Student: An exposed phenylalanine sits in a loop of our target, an EthD domain-containing protein. What does a minibinder make of it?

The target sequence is: MTDAAMAVWGDTAPEGDAEFSEWYHREHIPERVGMPGWRNGRRYRKIGRGKHKYLAVYDVDSMACFDDPAYRHALDHPTEWTSRMMGHFRNFVRATSRVRFSSGEALGSVIATVRYDPGTGDAEEIARWLAGTALHDLRNREGITRVQHWQADMGRSLAKTAEQAIRAGRDGEAPFTAVVEGTERAFVEAALVEAGIVEGLADRGARKVESGLYSMLFALHG

The starting binder is: VEYTDEMKADPVEMVRAMNSDTLDAAMGEAGASPEAHEAFRQELIDQALNDPQAFVRHMSHVIG

Folding the sequences together gives this model.
């Protein structure tokens, strides 16, 4: 069971899309999954509504893995191929998250992500509702393989002042994410509607609610 | 490291799309002020044009 996740939502420059896809499965995800504590990496393409065409997700043992020297060294020394691909990222959002809640062990070929900012809502009350009701009950629905709740820690661990700590995470596009994985598009869509996740978040004061549905292109297990 | 002319053609759009959390990651800081983010955004654009290796290193940290 992994306690962290990294997710990158985004688009590609059209002229580089084909090579970008090859880079991801041939080099980039293998490099990341080869890092200490990175257990798998998967890449998906949008099949329903959503802001972004692509999603990459990694299951990672803990948040400490993002500070591992081998990982930091790889970030500082991108390969020649990676260097060429950096110019093709568009509209991307990155979330480095603690997994607050996880139920189910299987990865699904279909994944839904519902990003939100707590807004005027109580972040802990929303989390309790997701874990105790909305996501918890979905795990037992037809075709649902795993549900998770992510809390991004995008800058709080780096904060040097109280003002920086207050600003960290306030303007992030993915401070929290509800995640539903399943075997078929129809099952995941039905689960989201029946649990009322998007409406339930909005009713609880959440803002910037962004829902996306994606189908797996490939996965690599570490 | 070699940058293609095509890669350089869109550094402004890439940097403009970065939100505050993304800029914090690229800067290696937390909760930097809006003024600091804007200054760094301009520095990233300058790097993309004049120091591509530095730009790629920052983007590597941003993407993870």
């Amino acid at each position: 069971m992994t306690d962290a996740a990294m997710a990158v939502w985004g688009d590609t420059a059209p002229e580089g899309d084909a090579e970008f896809s090859e880079w991801y499965h041939r080099e980039h995800i293998p490099e990341r999954v080869g890092m200490p504590g990175w257990r798998n990496g998967r890449r998906y393409r949008k099949i329903g509504r959503g802001k972004h065409k692509y999603l990459a997700v990694y299951d990672v043992d803990s948040m400490a893995c993002f500070d591992d020297p081998a990982y930091r060294h790889a970030l500082d020394h991108p390969t020649e191929w990676t260097s060429r691909m950096m110019g093709h990222f568009r509209n991307f959002v990155r979330a480095t998250s603690r997994v607050r809640f996880s139920s189910g062990e299987a990865l699904g070929s279909v994944i839904a992500t519902v990003r939100y900012d707590p807004g005027t809502g109580d972040a802990e009350e929303i989390a309790r509702w997701l874990a105790g009701t909305a996501l918890h009950d979905l795990r037992n629905r037809e075709g649902i393989t795993r549900v998770q709740h992510w809390q991004a820690d995008m800058g709080r661990s780096l904060a040097k002042t109280a003002e920086q700590a207050i600003r960290a995470g306030r303007d992030g596009e993915a401070p929290f994410t509800a995640v539903v994985e399943g075997t078929e598009r129809a099952f995941v869509e039905a689960a989201l509607v029946e649990a009322g996740i998007v409406e339930g978040l909005a009713d609880r004061g959440a803002r910037k609610v962004e829902s996306g549905l994606y189908s797996m292109l490939f996965a690599l297990h570490g | 490291v070699e940058y293609t002319d095509e890669m350089k053609a869109d550094p402004v759009e890439m940097v403009r799309a970065m939100n505050s959390d993304t800029l914090d990651a690229a800067m290696g800081e937390a909760g930097a002020s809006p003024e600091a983010h804007e200054a760094f955004r301009q520095e990233l654009i300058d790097q993309a044009l004049n120091d591509p290796q530095a730009f790629v290193r920052h983007m590597s940290h941003v993407i993870g």

Tutor: All structures here are computed, and each substitution's effect is inferred from a prediction rather than measured. That residue, target Phe92, meets binder Thr22, Met59, Val62 and Ile63.

Student: Binder Ile63, in helix 4, rests against target Met86, Phe89 and Phe92. Tell me whether Ile63Phe affects binding.

Tutor: It isn't predicted to, so the starting design remains the parent sequence. The binder shifts, but the ring keeps the same partners, suggesting that extra bulk adds little.

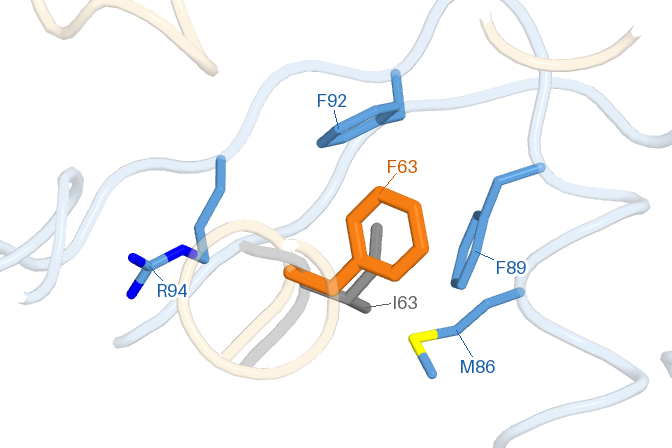
Ile63Phe, with the old side chain gray, the new one orange, and target Met86, Phe89 and Phe92 blue. In every panel, a dashed line is a polar contact in that particular model; a bond that most other predictions lack is treated as absent in the text.

Student: Binder Ser20 grazes target Asp171, binder Asn50 has no steady partner, and the binder's terminal Gly64 hydrogen-bonds through its backbone to target Arg32 and Tyr71. Does Ser20Ala/Asn50Asp/Gly64Leu hold on more tightly?

Tutor: Seemingly not; its predicted grip loosens. No reliable placement emerges, and no single substitution can be blamed.

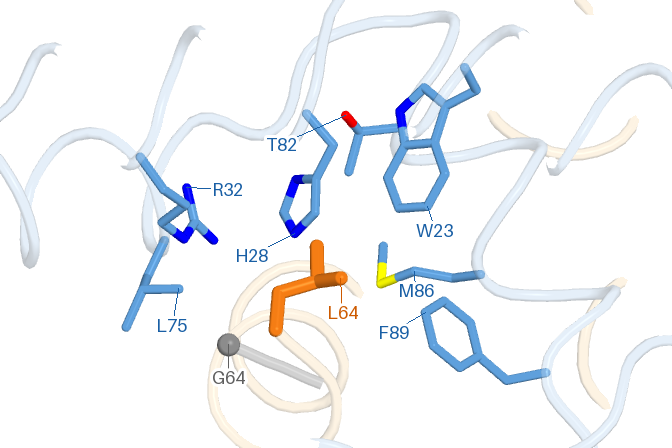
Gly64Leu among target His28, Arg32, Met86 and Phe89.

Student: Binder Ala17, in helix 1, brushes target Asn91. Is Ala17Arg worse at binding than the parent sequence?

Tutor: Yes, it is predicted to be worse. Arginine may be too long here, though the binder's position is too uncertain to tell.

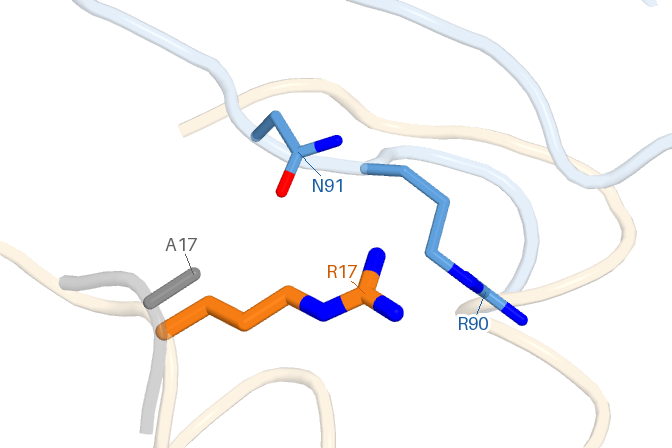
Ala17Arg overlaid on the earlier pose, near target Arg90 and Asn91.

Student: Binder Asp10, in helix 1, forms a salt bridge with target Arg90. The backbone of binder loop residue Gly31 bonds to target Arg167, and that of Gly64 to target Arg32 and Tyr71. Weaker or stronger with Asp10Pro/Gly31Thr/Gly64Leu?

Tutor: Much stronger, as modelled, and this becomes the parent sequence. The binder repositions: Pro10 lies against target Gly87 and His88, while Thr31 has no steady partner. Leu64 keeps the backbone bonds and nestles against target His28, Met86 and Phe89. Filling that largely hydrophobic patch plausibly helps, but leucine also appears in the losing second trial, so credit belongs to the combination.

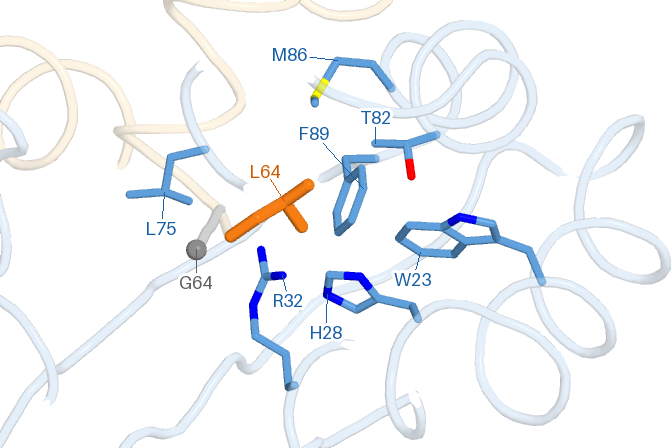
Gly64Leu surrounded by target Trp23, His28, Met86 and Phe89.

Student: Binder Ala30, in a loop, now skims target Asp171 and Lys208. Tell me whether Ala30Pro affects binding.

Tutor: It doesn't appear to in the prediction, so the parent sequence stays. Proline only grazes target Leu158, probably too lightly to matter.

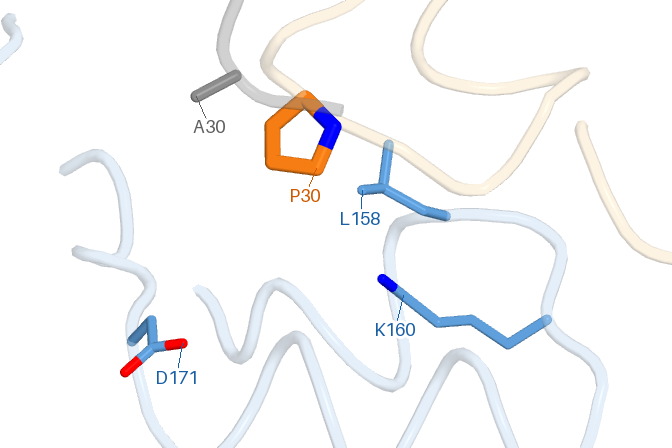
Ala30Pro near target Leu158, Lys160 and Asp171.

Student: Binder Thr22, in helix 2, leans on target Phe92 and hydrogen-bonds to its backbone. Does Thr22Glu hold on more tightly?

Tutor: Seemingly not; its computed grip loosens greatly. There is no dependable bound arrangement to explain why.

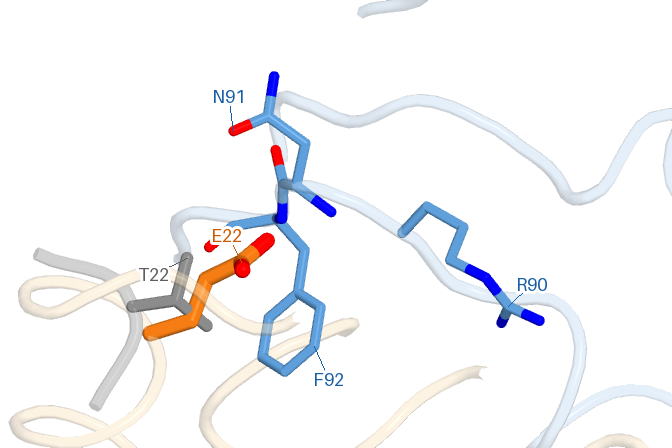
Thr22Glu overlaid on the earlier pose, beside target Arg90, Asn91 and Phe92.

Student: Now pair that with a substitution at binder Ala17, which brushes target Arg90. Is Ala17Ser/Thr22Glu worse than the parent sequence?

Tutor: No, predicted binding is better, and both are carried forward. Glu22 lies against target Asn91 and Phe92 and hydrogen-bonds to both backbones, while binder Val62 regains contact with Phe92. A carboxylate suits backbone NH groups, yet here the benefit seems to depend on Ser17. That serine still only brushes target Arg90, so its contacts don't explain the rescue.

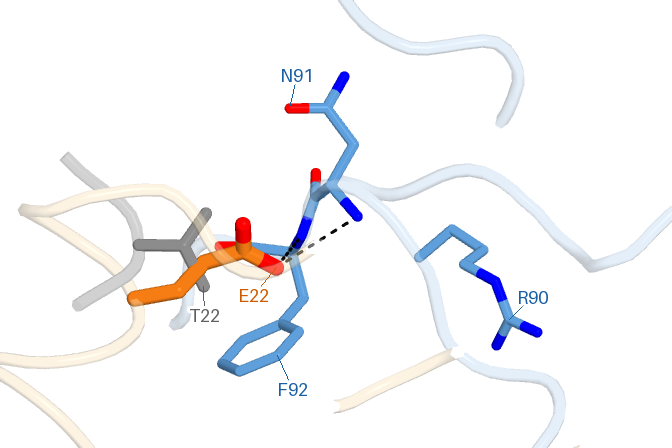
Thr22Glu beside target Arg90, Asn91 and Phe92.

Student: Binder Pro10 touches target Gly87 and His88. In helix 4, binder Val56 meets target Pro78, Ser83 and Met86, while binder His61 rests on target Leu75 and hydrogen-bonds to Asp76 and, through its backbone, Arg94. Weaker or stronger with Pro10Ser/Val56Met/His61Asn?

Tutor: Far weaker, by prediction, with no trustworthy placement. Disturbing several contact points together may be too much, but their shares can't be separated.

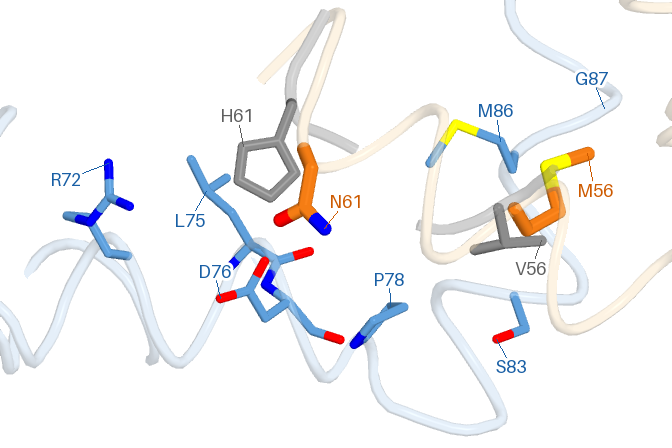
His61Asn and Val56Met overlaid on the earlier pose, with target Leu75, Asp76, Pro78 and Ser83.

Student: Binder Pro11, in helix 1, touches target Gly87; binder Ala30 now has no steady partner, and Thr31 skims target Arg167. Tell me whether Pro11His/Ala30Pro/Thr31Gly affects binding.

Tutor: It seems to: predicted binding weakens sharply. His11 still meets Gly87, and neither loop residue holds the target. The binder shifts, taking its Pro10 off target Gly87 and His88 and its Met14 off Gly87, which may account for the loss.

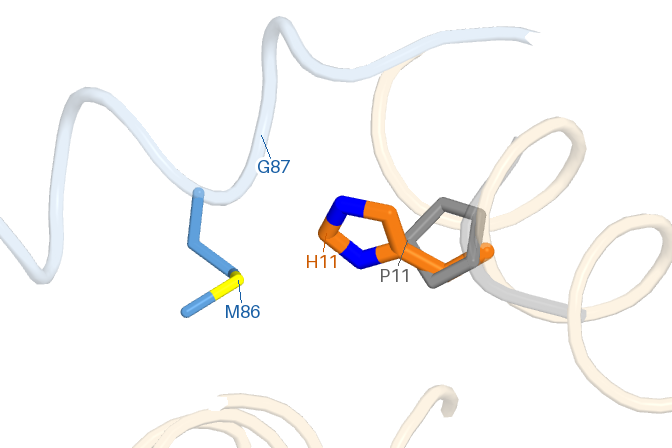
Pro11His near target Met86 and Gly87, with the old binder overlaid on the new pose.

Student: Binder loop residue Gly28 grazes target Leu158 and Ala159, while Pro10 and His61 have the partners I described. Does Pro10Ser/Gly28Trp/His61Asp hold on more tightly?

Tutor: Seemingly not; its modelled grip is far looser. Ser10 hydrogen-bonds to target Gly87, His88 and Arg90, and Trp28 makes only glancing contacts. Asp61 keeps the backbone bond but loses target Leu75 and Asp76. Repulsion between the aspartates is plausible, though not isolated here.

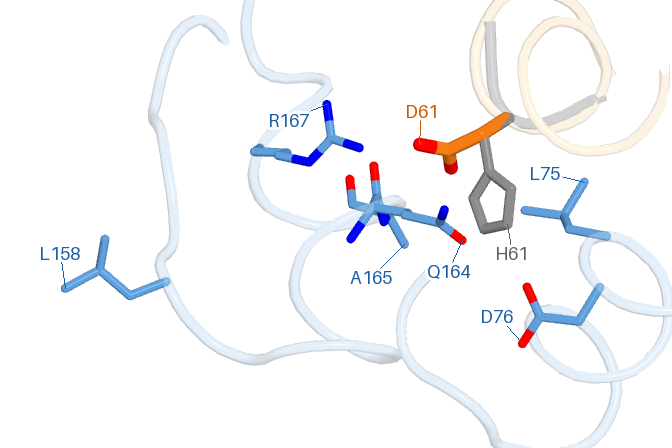
His61Asp with target Leu75, Asp76, Gln164 and Arg167.

Student: Binder Met14, in helix 1, lies against target Gly87, Phe89 and Phe92, and binder Arg57, in helix 4, against target Asp76. Is Met14Glu/Arg57Lys worse than the parent sequence?

Tutor: Yes, it is expected to bind far worse, and its placement is uncertain. A charge against aromatic rings is the likelier problem, although the milder lysine substitution could contribute.

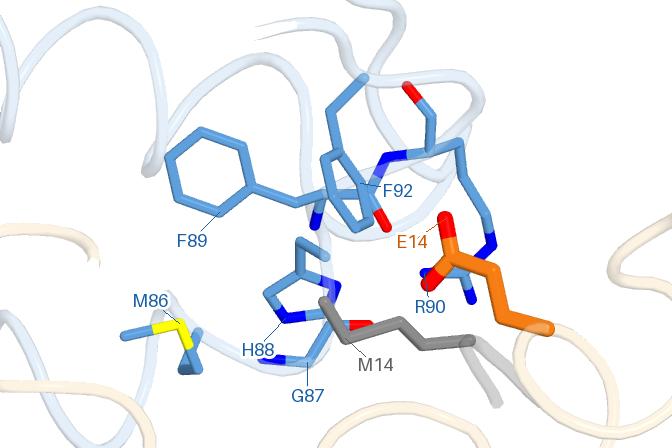
Met14Glu overlaid on the earlier pose, with target Gly87, Phe89 and Phe92.

Student: Back to binder Pro11, against target Gly87. Weaker or stronger with Pro11His alone?

Tutor: Stronger in the prediction, making this the parent sequence. His11 hydrogen-bonds to the backbone of target Ser83 and touches Met86. Binder Tyr3 and Met7 also reach Ser83, though binder Met14 leaves both phenylalanines. Histidine supplies a donor that proline lacks, which probably helps. The earlier loss with His11 therefore seems to involve the accompanying loop substitutions.

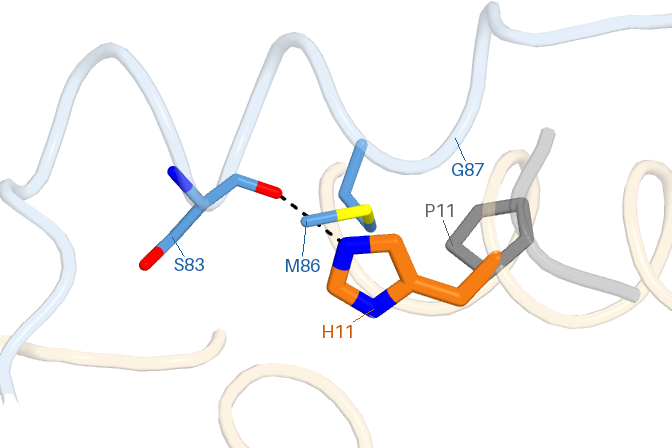
Pro11His beside target Ser83, Met86 and Gly87.

Student: Binder Met14 now rests on target Met86 and Gly87. Tell me whether Met14Phe affects binding.

Tutor: It isn't predicted to, so methionine stays. The ring keeps target Gly87 and reaches Phe89 and Phe92 but leaves Met86, perhaps an even trade.

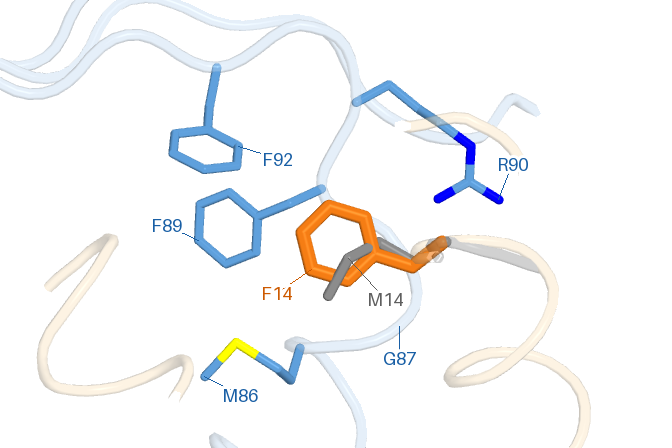
Met14Phe among target Met86, Gly87, Phe89 and Phe92.

Student: Binder Met18, in a loop, just reaches target Phe92. Does Met18Arg hold on more tightly?

Tutor: Seemingly not; its predicted grip loosens greatly. Arginine lies against Phe92, but binder Tyr3 loses target Ser83, and binder Met14 loses target Met86. Those losses may outweigh the gains, which include contacts with target Glu80.

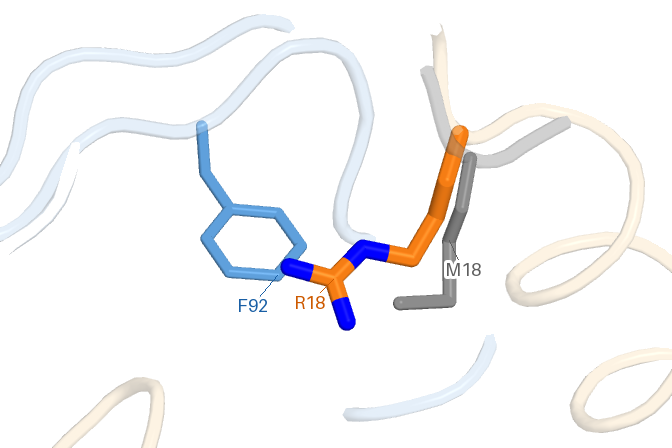
Met18Arg beside target Phe92.

Student: Near the binder's start, Tyr3 hydrogen-bonds to target Ser83. Binder His61 holds target Leu75 and Asp76, and binder Leu64 meets target His28, Met86 and Phe89. Is Tyr3Arg/His61Lys/Leu64Ile worse than the parent sequence?

Tutor: Yes, computed binding is far worse, with no reliable bound structure. Losing two hydrogen-bonding rings or moving leucine's branch point could each spoil the fit.

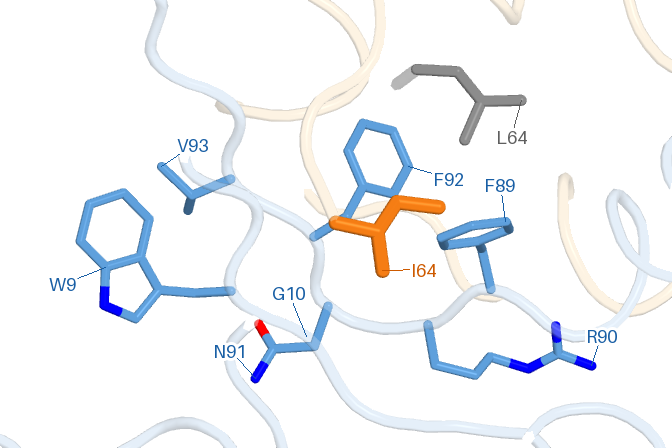
Leu64Ile overlaid on the earlier pose, near target Trp9, Phe89 and Phe92.

Student: Which design comes out best?

Tutor: The one carrying Asp10Pro/Pro11His/Ala17Ser/Thr22Glu/Gly31Thr/Gly64Leu, predicted to bind far better than the starting design, with a confidently modelled interface.

Its sequence is: VEYTDEMKAPHVEMVRSMNSDELDAAMGEATASPEAHEAFRQELIDQALNDPQAFVRHMSHVIL

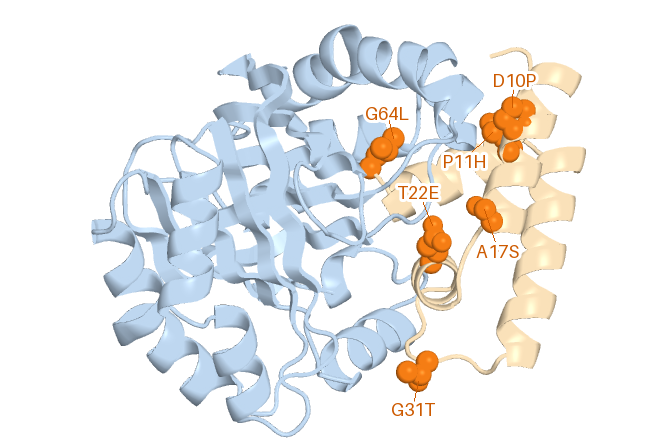
The final complex, with the target pale blue, the binder pale orange, and side chains that differ from the start as orange spheres.

Student: What does this target want from a binder?

Tutor: The predictions favor hydrophobic side chains over target Met86, Phe89 and Phe92: binder Met59, Val62 and Leu64, with methionine or phenylalanine at 14 and isoleucine or phenylalanine at 63. Binder Pro10 covers target Gly87 and His88, though its benefit, like Leu64's, is seen only in combination.

Around that patch, they favor hydrogen bonds to the target's backbone, from binder His11 to Ser83, and from binder Glu22 to Asn91 and Phe92 provided binder Ser17 is present. Binder His61 seems worth keeping against target Leu75 and Asp76, although it is never changed alone. They disfavor arginine at binder positions 17 and 18, Glu22 without Ser17 and, less certainly, acidic side chains at 14 and 61.